# Shaping a nanobody against a bacterial nucleotidyl transferase domain

The target, a bacterial polymerase nucleotidyl transferase domain-containing protein: MNDNIINQEKITEVINRIVLGFNPDKIILFGSYATGKPTENSDLDFLIIKNSELTRPERAKELRKLLYGMKVPMDLLVYTPSEIEESINTKYSFVNEVFKTGKTVYERN

The starting nanobody: QLQLVESGGGLVQAGGSMRLSCAASRNIFINEMGWHRQAPGKQRELVAKILIVNIYYADSVKGRFTISRDNTKNTVYLQMNSLKVEDTAVYYCAAYDDDDGRTYWGQGTQVTVSS

A model of the two together, with the target as the first chain:
């Protein structure tokens, strides 16, 4: 049961790689790993906050390149601070749900 | 649901050291955890926070206090060195934004630094 569950050491490694290579403002873990109920088929779900001039898909593409070669199933979403602000207080928005049920795992001073 | 129990407080002379412990009732690996303190007549203030990969300290304690955690024991520590009389307070352990968006607090442990 736990053999394919992503362990704490690997989760820490992914977060460190993102911080060092992408230099984000904040990382929020959400989904089943954040609620403590992951299965063997679960991805690590991360919402990453960083200002960027790129479109949302292009930001995610850049981050995936940085993490290339890691054998960890991941969902990576990169939002700017202004995109967060626009959505955070809207009930039932994706952003609102992530902030409600997710866990902050990194935050810049 | 989540219970936090602080220990390790007491009386210490200025210049001395003390380590506080905070035992959690379940795994806290992904939780943002912190220590706060409340001196007599003052509001509770943040002392230190620990996340998976980074740590924050209040300016008043930088270089003197160290927060750490042992996830195998579900425990967070605050090592306090070079203690000053102004560090006298009740110290509280906190877990932020647990499953229901609440902050969970321990009962507190008194730290008294005598001159």
């Amino acid at each position: 049961m736990n053999d394919n569950i992503i362990n704490q050491e690997k989760i820490t490694e992914v977060i460190n790689r993102i911080v060092l290579g992408f230099n984000p403002d904040k990382i929020i873990l959400f989904g089943s790993y954040a609620t403590g109920k992951p299965t063997e088929n679960s991805d690590l779900d991360f919402l990453i906050i960083k200002n960027s001039e790129l479109t949302r898909p292009e930001r995610a593409k850049e981050l995936r390149k940085l993490l290339y070669g890691m054998k960890v199933p991941m969902d990576l979403l990169v939002y700017t601070p202004s995109e967060i602000e626009e959505s955070i207080n809207t009930k039932y928005s994706f952003v609102n749900e992530v902030f409600k049920t997710g866990k902050t795992v990194y935050e810049r001073n | 649901q989540l219970q936090l129990v602080e220990s390790g407080g007491g009386l210490v002379q200025a210049g001395g050291s003390m380590r506080l412990s905070c035992a959690a009732s379940r795994n806290i690996f992904i939780n943002e955890m912190g220590w706060h303190r409340q001196a007599p007549g003052k509001q509770r203030e943040l002392v230190a926070k620990i996340l998976i990969v980074n740590i924050y300290y209040a300016d008043s304690v930088k270089g003197r206090f160290t927060i750490s955690r042992d996830n195998t024991k579900n425990t967070v520590y605050l090592q306090m060195n070079s203690l000053k009389v102004e560090d006298t307070a009740v110290y509280y352990c906190a877990a932020y934004d647990d499953d229901d968006g609440r902050t969970y607090w321990g009962q507190g442990t008194q730290v008294t630094v005598s001159s």

The site includes a target helix bearing Q8, I11, T12, I15 and N16, the nearby L29 and A34, and a strand from K103 to E107 that leads toward N109. Both chains are numbered sequentially, without an antibody scheme. All structures and binding effects here are computed, not measured. Each candidate is compared with the baseline, the best design so far.

## The CDR1 and CDR2 contacts

What happens with I30L and I52T in the binder? Predicted affinity increases, and this becomes the baseline. Position 30 trades target A34 for L29 while staying against K103. Position 52 loses target T12, but both it and binder V53 gain backbone hydrogen bonds to target V105. That pairing may help, though neither substitution can be credited alone.

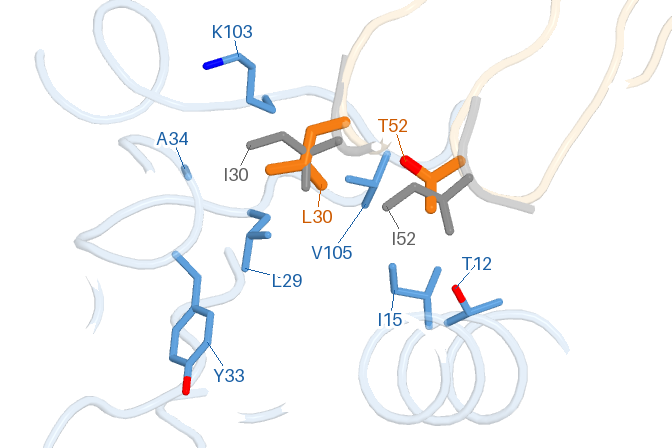
I30L and I52T near target I15, L29, K103 and V105, with old side chains gray, new ones orange and target residues blue. The close-ups each come from a single predicted structure, whose polar contacts are dashed; only those that persist from model to model count as bonds in the text.

How does T52I fare with Y56K? Predicted binding is about the same, so the baseline stays. Isoleucine regains target T12 but loses the backbone bond to V105, while lysine only grazes target N109, where tyrosine had rested. Gains and losses may cancel.

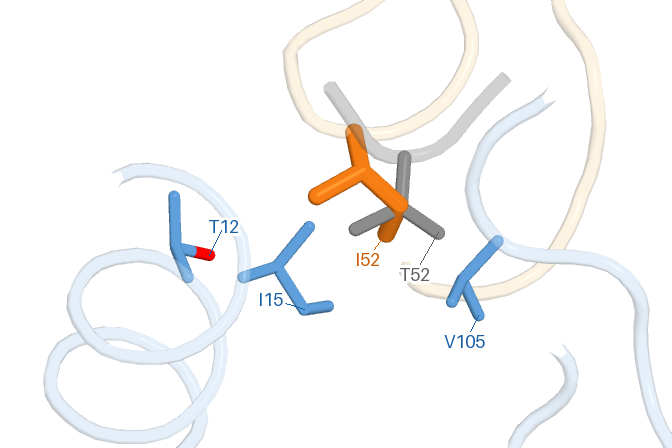
T52I beside target T12, I15 and V105.

What about L30F with T52V? The model sees little difference, and neither is kept. Binder F30 adds contact with target V105, and V52 reaches target T12. However, position 52 loses its backbone bond, and binder L51 leaves target T104 and Y106.

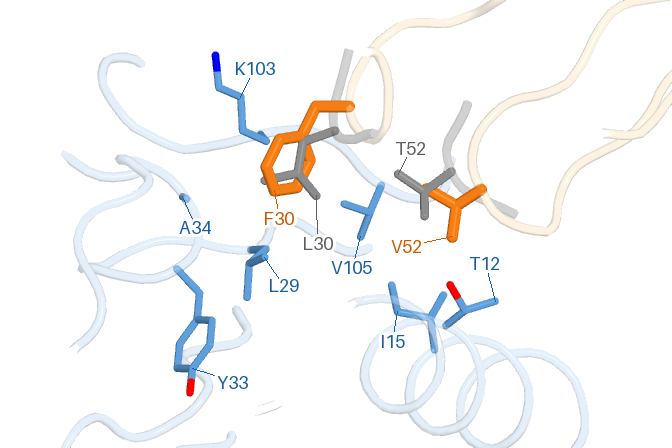
L30F and T52V among target T12, I15, L29, K103 and V105.

And L30F alone? This candidate is predicted to bind far worse. Leucine lay against target L29 and K103, whereas the variant cannot be placed reliably. Since phenylalanine is tolerated alongside T52V, its effect seems to depend on other binder residues.

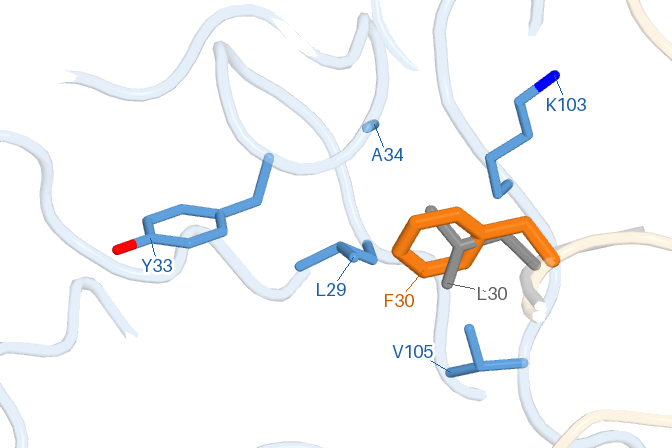
L30F near target L29, A34, K103 and V105.

What do F29V and I55L do? Predicted affinity decreases. The smaller valine keeps target Q8 but loses I11, while position 55 retains its backbone bond to target N109. Elsewhere, binder L30 leaves target K103 and binder V53 loses its backbone bond. New polar contacts with target Q8 and E107 apparently fail to compensate.

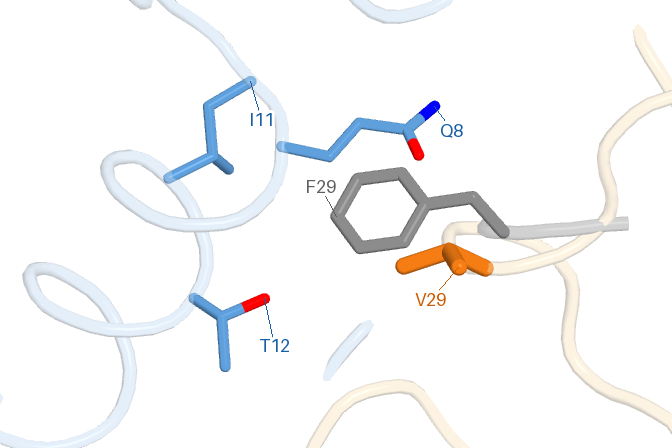
F29V beside target Q8, I11 and T12.

How does the binder respond to F29T and V53L? It is much less likely to bind, by the model, and has no dependable bound arrangement. Binder F29 had covered target Q8 and I11, and binder V53 had met target I15, N16 and Y106. Either losing the ring or enlarging residue 53 could be responsible.

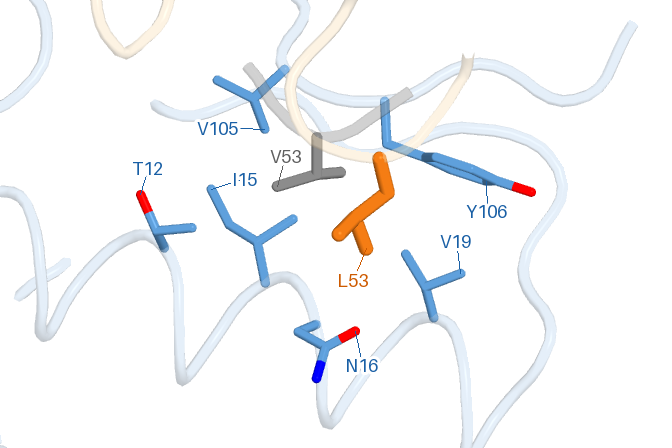
V53L among target I15, N16, V105 and Y106.

What does Y56K do by itself? The candidate is predicted to bind worse. Tyrosine's contact with target N109 disappears, lysine finds no lasting partner, and binder T52 loses its backbone bond to target V105. This suggests that T52I offset a cost in the earlier pairing.

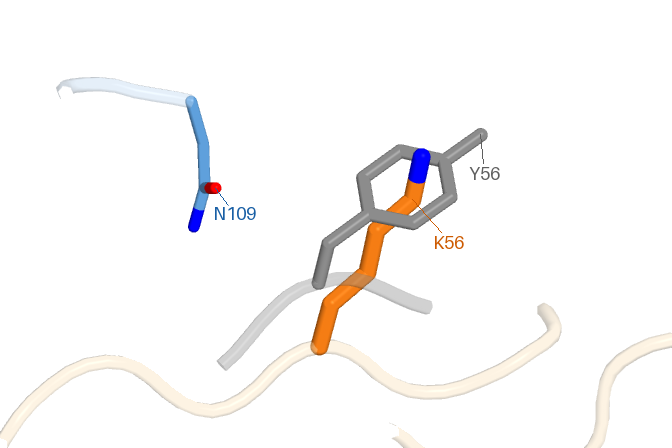
Y56K beside target N109.

## Around the target strand and neighboring helix

What follows when L30F comes with D98Q? Predicted affinity increases, and both enter the baseline. Binder F30 touches target A34 and V105 as well as L29 and K103. Where binder D98 had no stable contact, Q98 lies against target K103 and T104 and hydrogen-bonds to the T104 backbone.

Comparison with L30F alone isolates the benefit of D98Q in this setting. Glutamine is longer than aspartate and can donate a hydrogen bond, which plausibly lets it secure the strand.

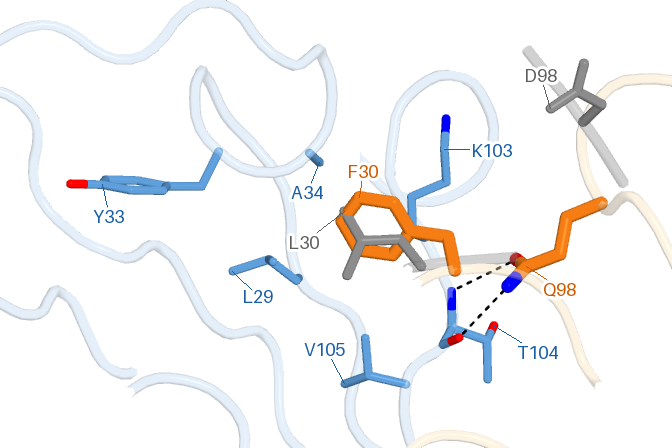
L30F and D98Q with target L29, A34, K103, T104 and V105.

Does Y56F make a difference? Predicted affinity is essentially unchanged, and tyrosine stays. In this baseline neither ring makes a persistent target contact, so the hydroxyl appears to matter little.

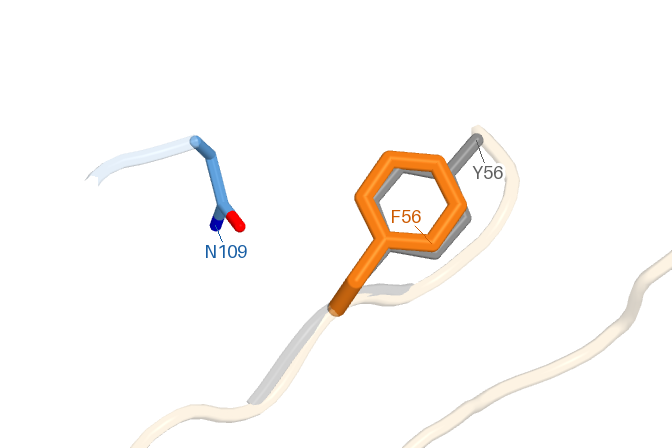
Y56F near target N109.

What about F30Q with D99W? Predicted affinity decreases sharply, and no convincing complex emerges. The pair removes both the ring lying against target L29, A34, K103 and V105 and the salt bridge from binder D99 to target K103. Either loss could matter.

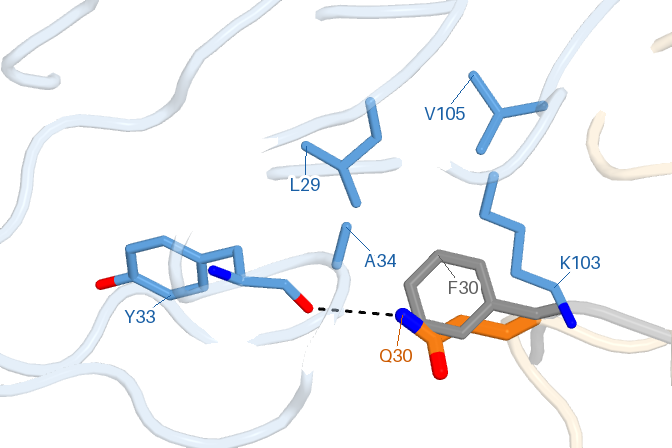
F30Q among target L29, A34, K103 and V105.

How does T52I fare alone? It is predicted to bind better and is carried forward. Isoleucine keeps target I15 and V105 and adds T12, although threonine's hydrogen bond to the V105 backbone goes and binder F30 loses target A34. Extra nonpolar surface between helix and strand seems worth more here than that bond.

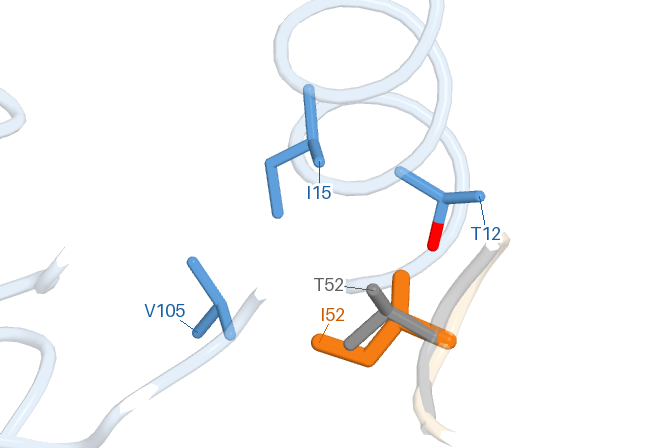
T52I with target T12, I15 and V105.

## CDR2 and its flanking loops

What is the effect of F29P and L51V? Binding becomes much less likely, by the model, which finds no reliable placement. Binder F29 had touched target Q8 and I11, and binder L51 had touched target V105. Proline restricts the backbone and valine shortens the reach, but their effects cannot be separated.

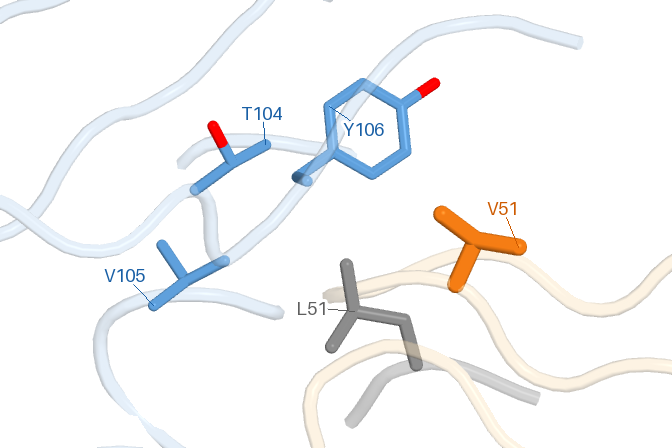
L51V, overlaid on the earlier design's pose, near target T104, V105 and Y106.

And L51S with V53E? This pair is predicted to bind far worse, with its position on the target uncertain. The original side chains rested against target V105 and N16, respectively. Burying a hydroxyl or a charge in their place may be costly, since both interact favorably with water.

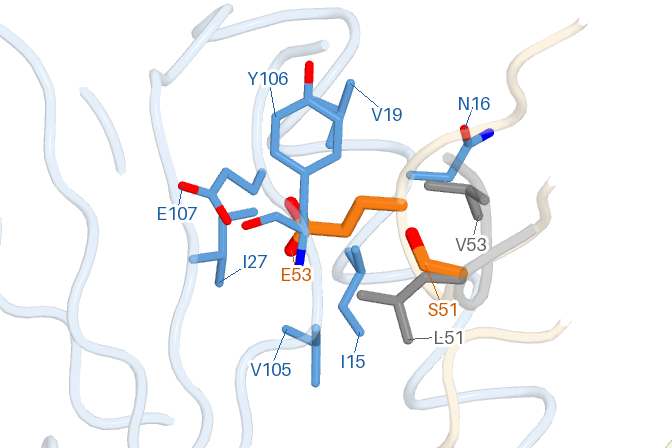
V53E and L51S, overlaid on the earlier design's pose, near target N16, V105 and Y106.

What comes of N54Q and Q98D? There is a large decrease in predicted affinity. Binder Q54 preserves the contacts with target Y106 and the E107 backbone but loses the hydrogen bond to N109. Binder D98 merely brushes target T104, giving up K103 and the backbone bond. That fits the earlier benefit of Q98, though N54Q may contribute.

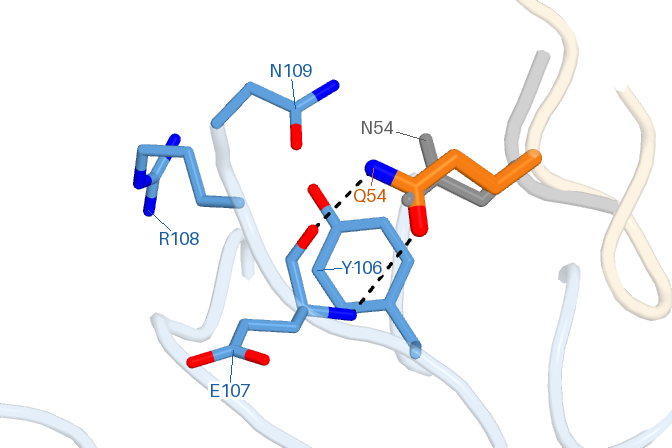
N54Q beside target Y106, E107 and N109.

## The nonpolar patch and target K103

How do F30W and Q98N fare? The candidate is much less likely to bind, by the model. Tryptophan retains phenylalanine's partners and adds target I11. Asparagine, one carbon shorter than glutamine, scarcely reaches target K103 and T104 and loses the backbone bond. Lost reach is a plausible cause, although tryptophan's bulk could also cost something.

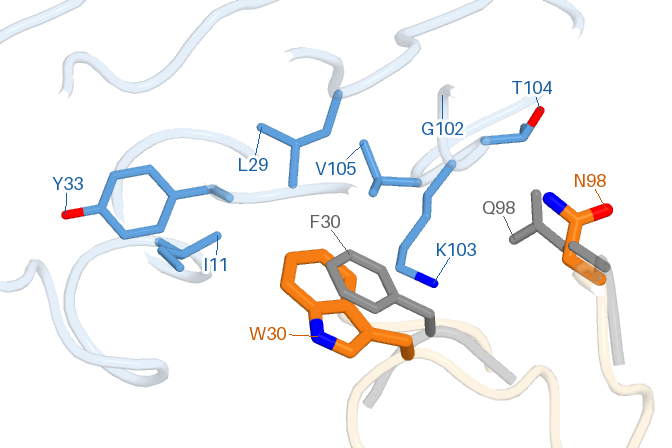
F30W and Q98N with target I11, L29, K103, T104 and V105.

What happens with I52F and Q98D? Predicted affinity decreases steeply, leaving no trustworthy structure to inspect. A ring may crowd the space isoleucine filled between target T12, I15 and V105. Yet the binder also loses the glutamine that held target T104, so the cause remains open.

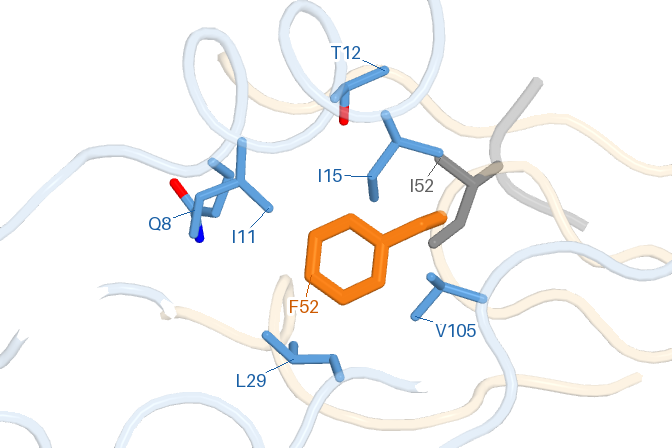
I52F among target I11, T12, I15 and V105.

What do F30E and D99Q do together? They yield a design predicted to bind far worse. The salt bridge to target K103 moves from binder position 99 to 30, while Q99 still touches that lysine. Phenylalanine's contacts with target L29 and V105 vanish, and the relocated charge pair apparently cannot replace them.

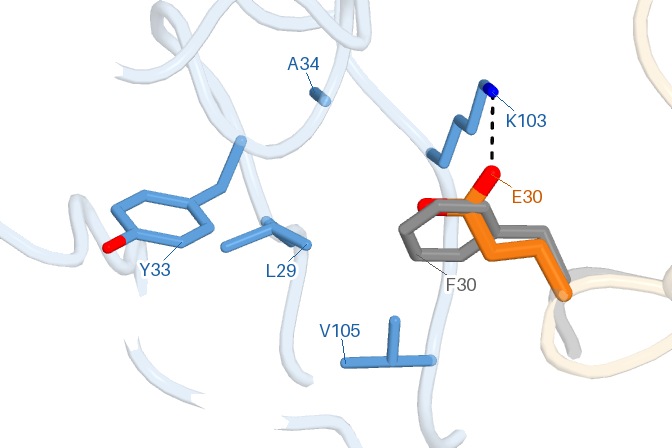
F30E near target L29, K103 and V105.

What about F30M with Q98W? By the model, binding is far less likely, and no bound arrangement is well supported. A flexible chain replaces the ring against target L29, K103 and V105, while a bulky ring replaces the amide bonded to target T104. Either could disturb the fit.

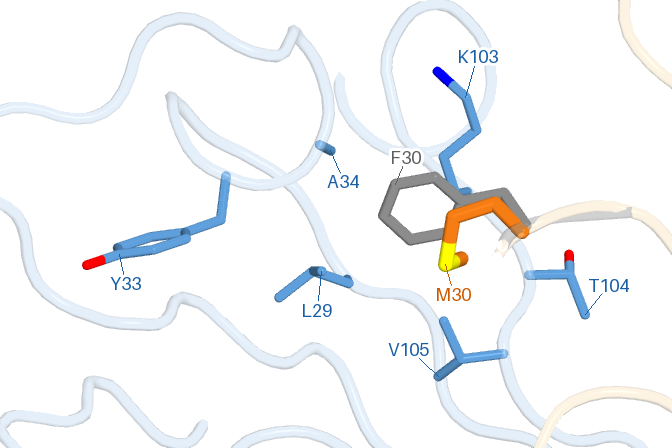
F30M, overlaid on the earlier design's pose, near target L29, K103 and V105.

## The whole interface

The best design of the series carries I30F and D98Q, with position 52 back at its starting isoleucine. It is predicted to bind far better than the start, with a confidently modelled interface.

Its sequence: QLQLVESGGGLVQAGGSMRLSCAASRNIFFNEMGWHRQAPGKQRELVAKILIVNIYYADSVKGRFTISRDNTKNTVYLQMNSLKVEDTAVYYCAAYDQDDGRTYWGQGTQVTVSS

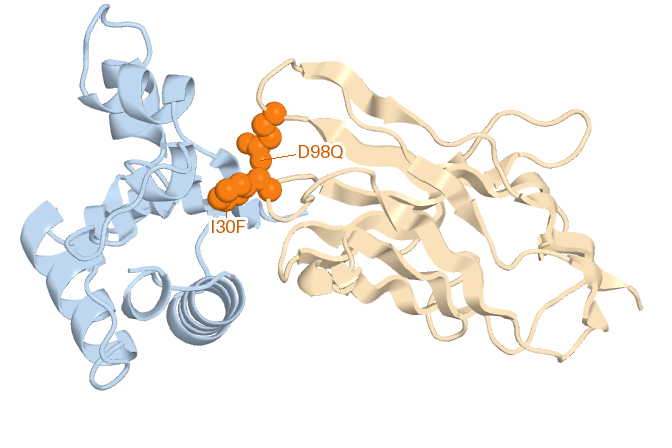
The final complex, with the target pale blue, the binder pale orange and side chains that differ from the start as orange spheres.

The predictions favor a nonpolar center. Binder F29 covers target Q8 and I11, binder F30 meets target L29, K103 and V105, and binder I52 spans target T12, I15 and V105. Binder L51 and V53 extend this surface to target V105 and N16. The preference for F30 is conditional, since it improves on the baseline only when introduced with Q98.

Around that center, the predictions favor polar groups with suitable reach. Glutamine at binder position 98, bonded to the target T104 backbone, has the clearest support. Binder D99 pairs with target K103, binder N54 bonds to target E107 and N109, and binder N27 bonds to target Q8.

The model disfavors lysine alone at binder position 56. It also disfavors candidates that shorten Q98 or make it bulky, remove the ring at 29 or the charge at 99, or put polar side chains at 30, 51 or 53. Those warnings come from paired substitutions, so they apply more firmly to the combinations than to any single residue.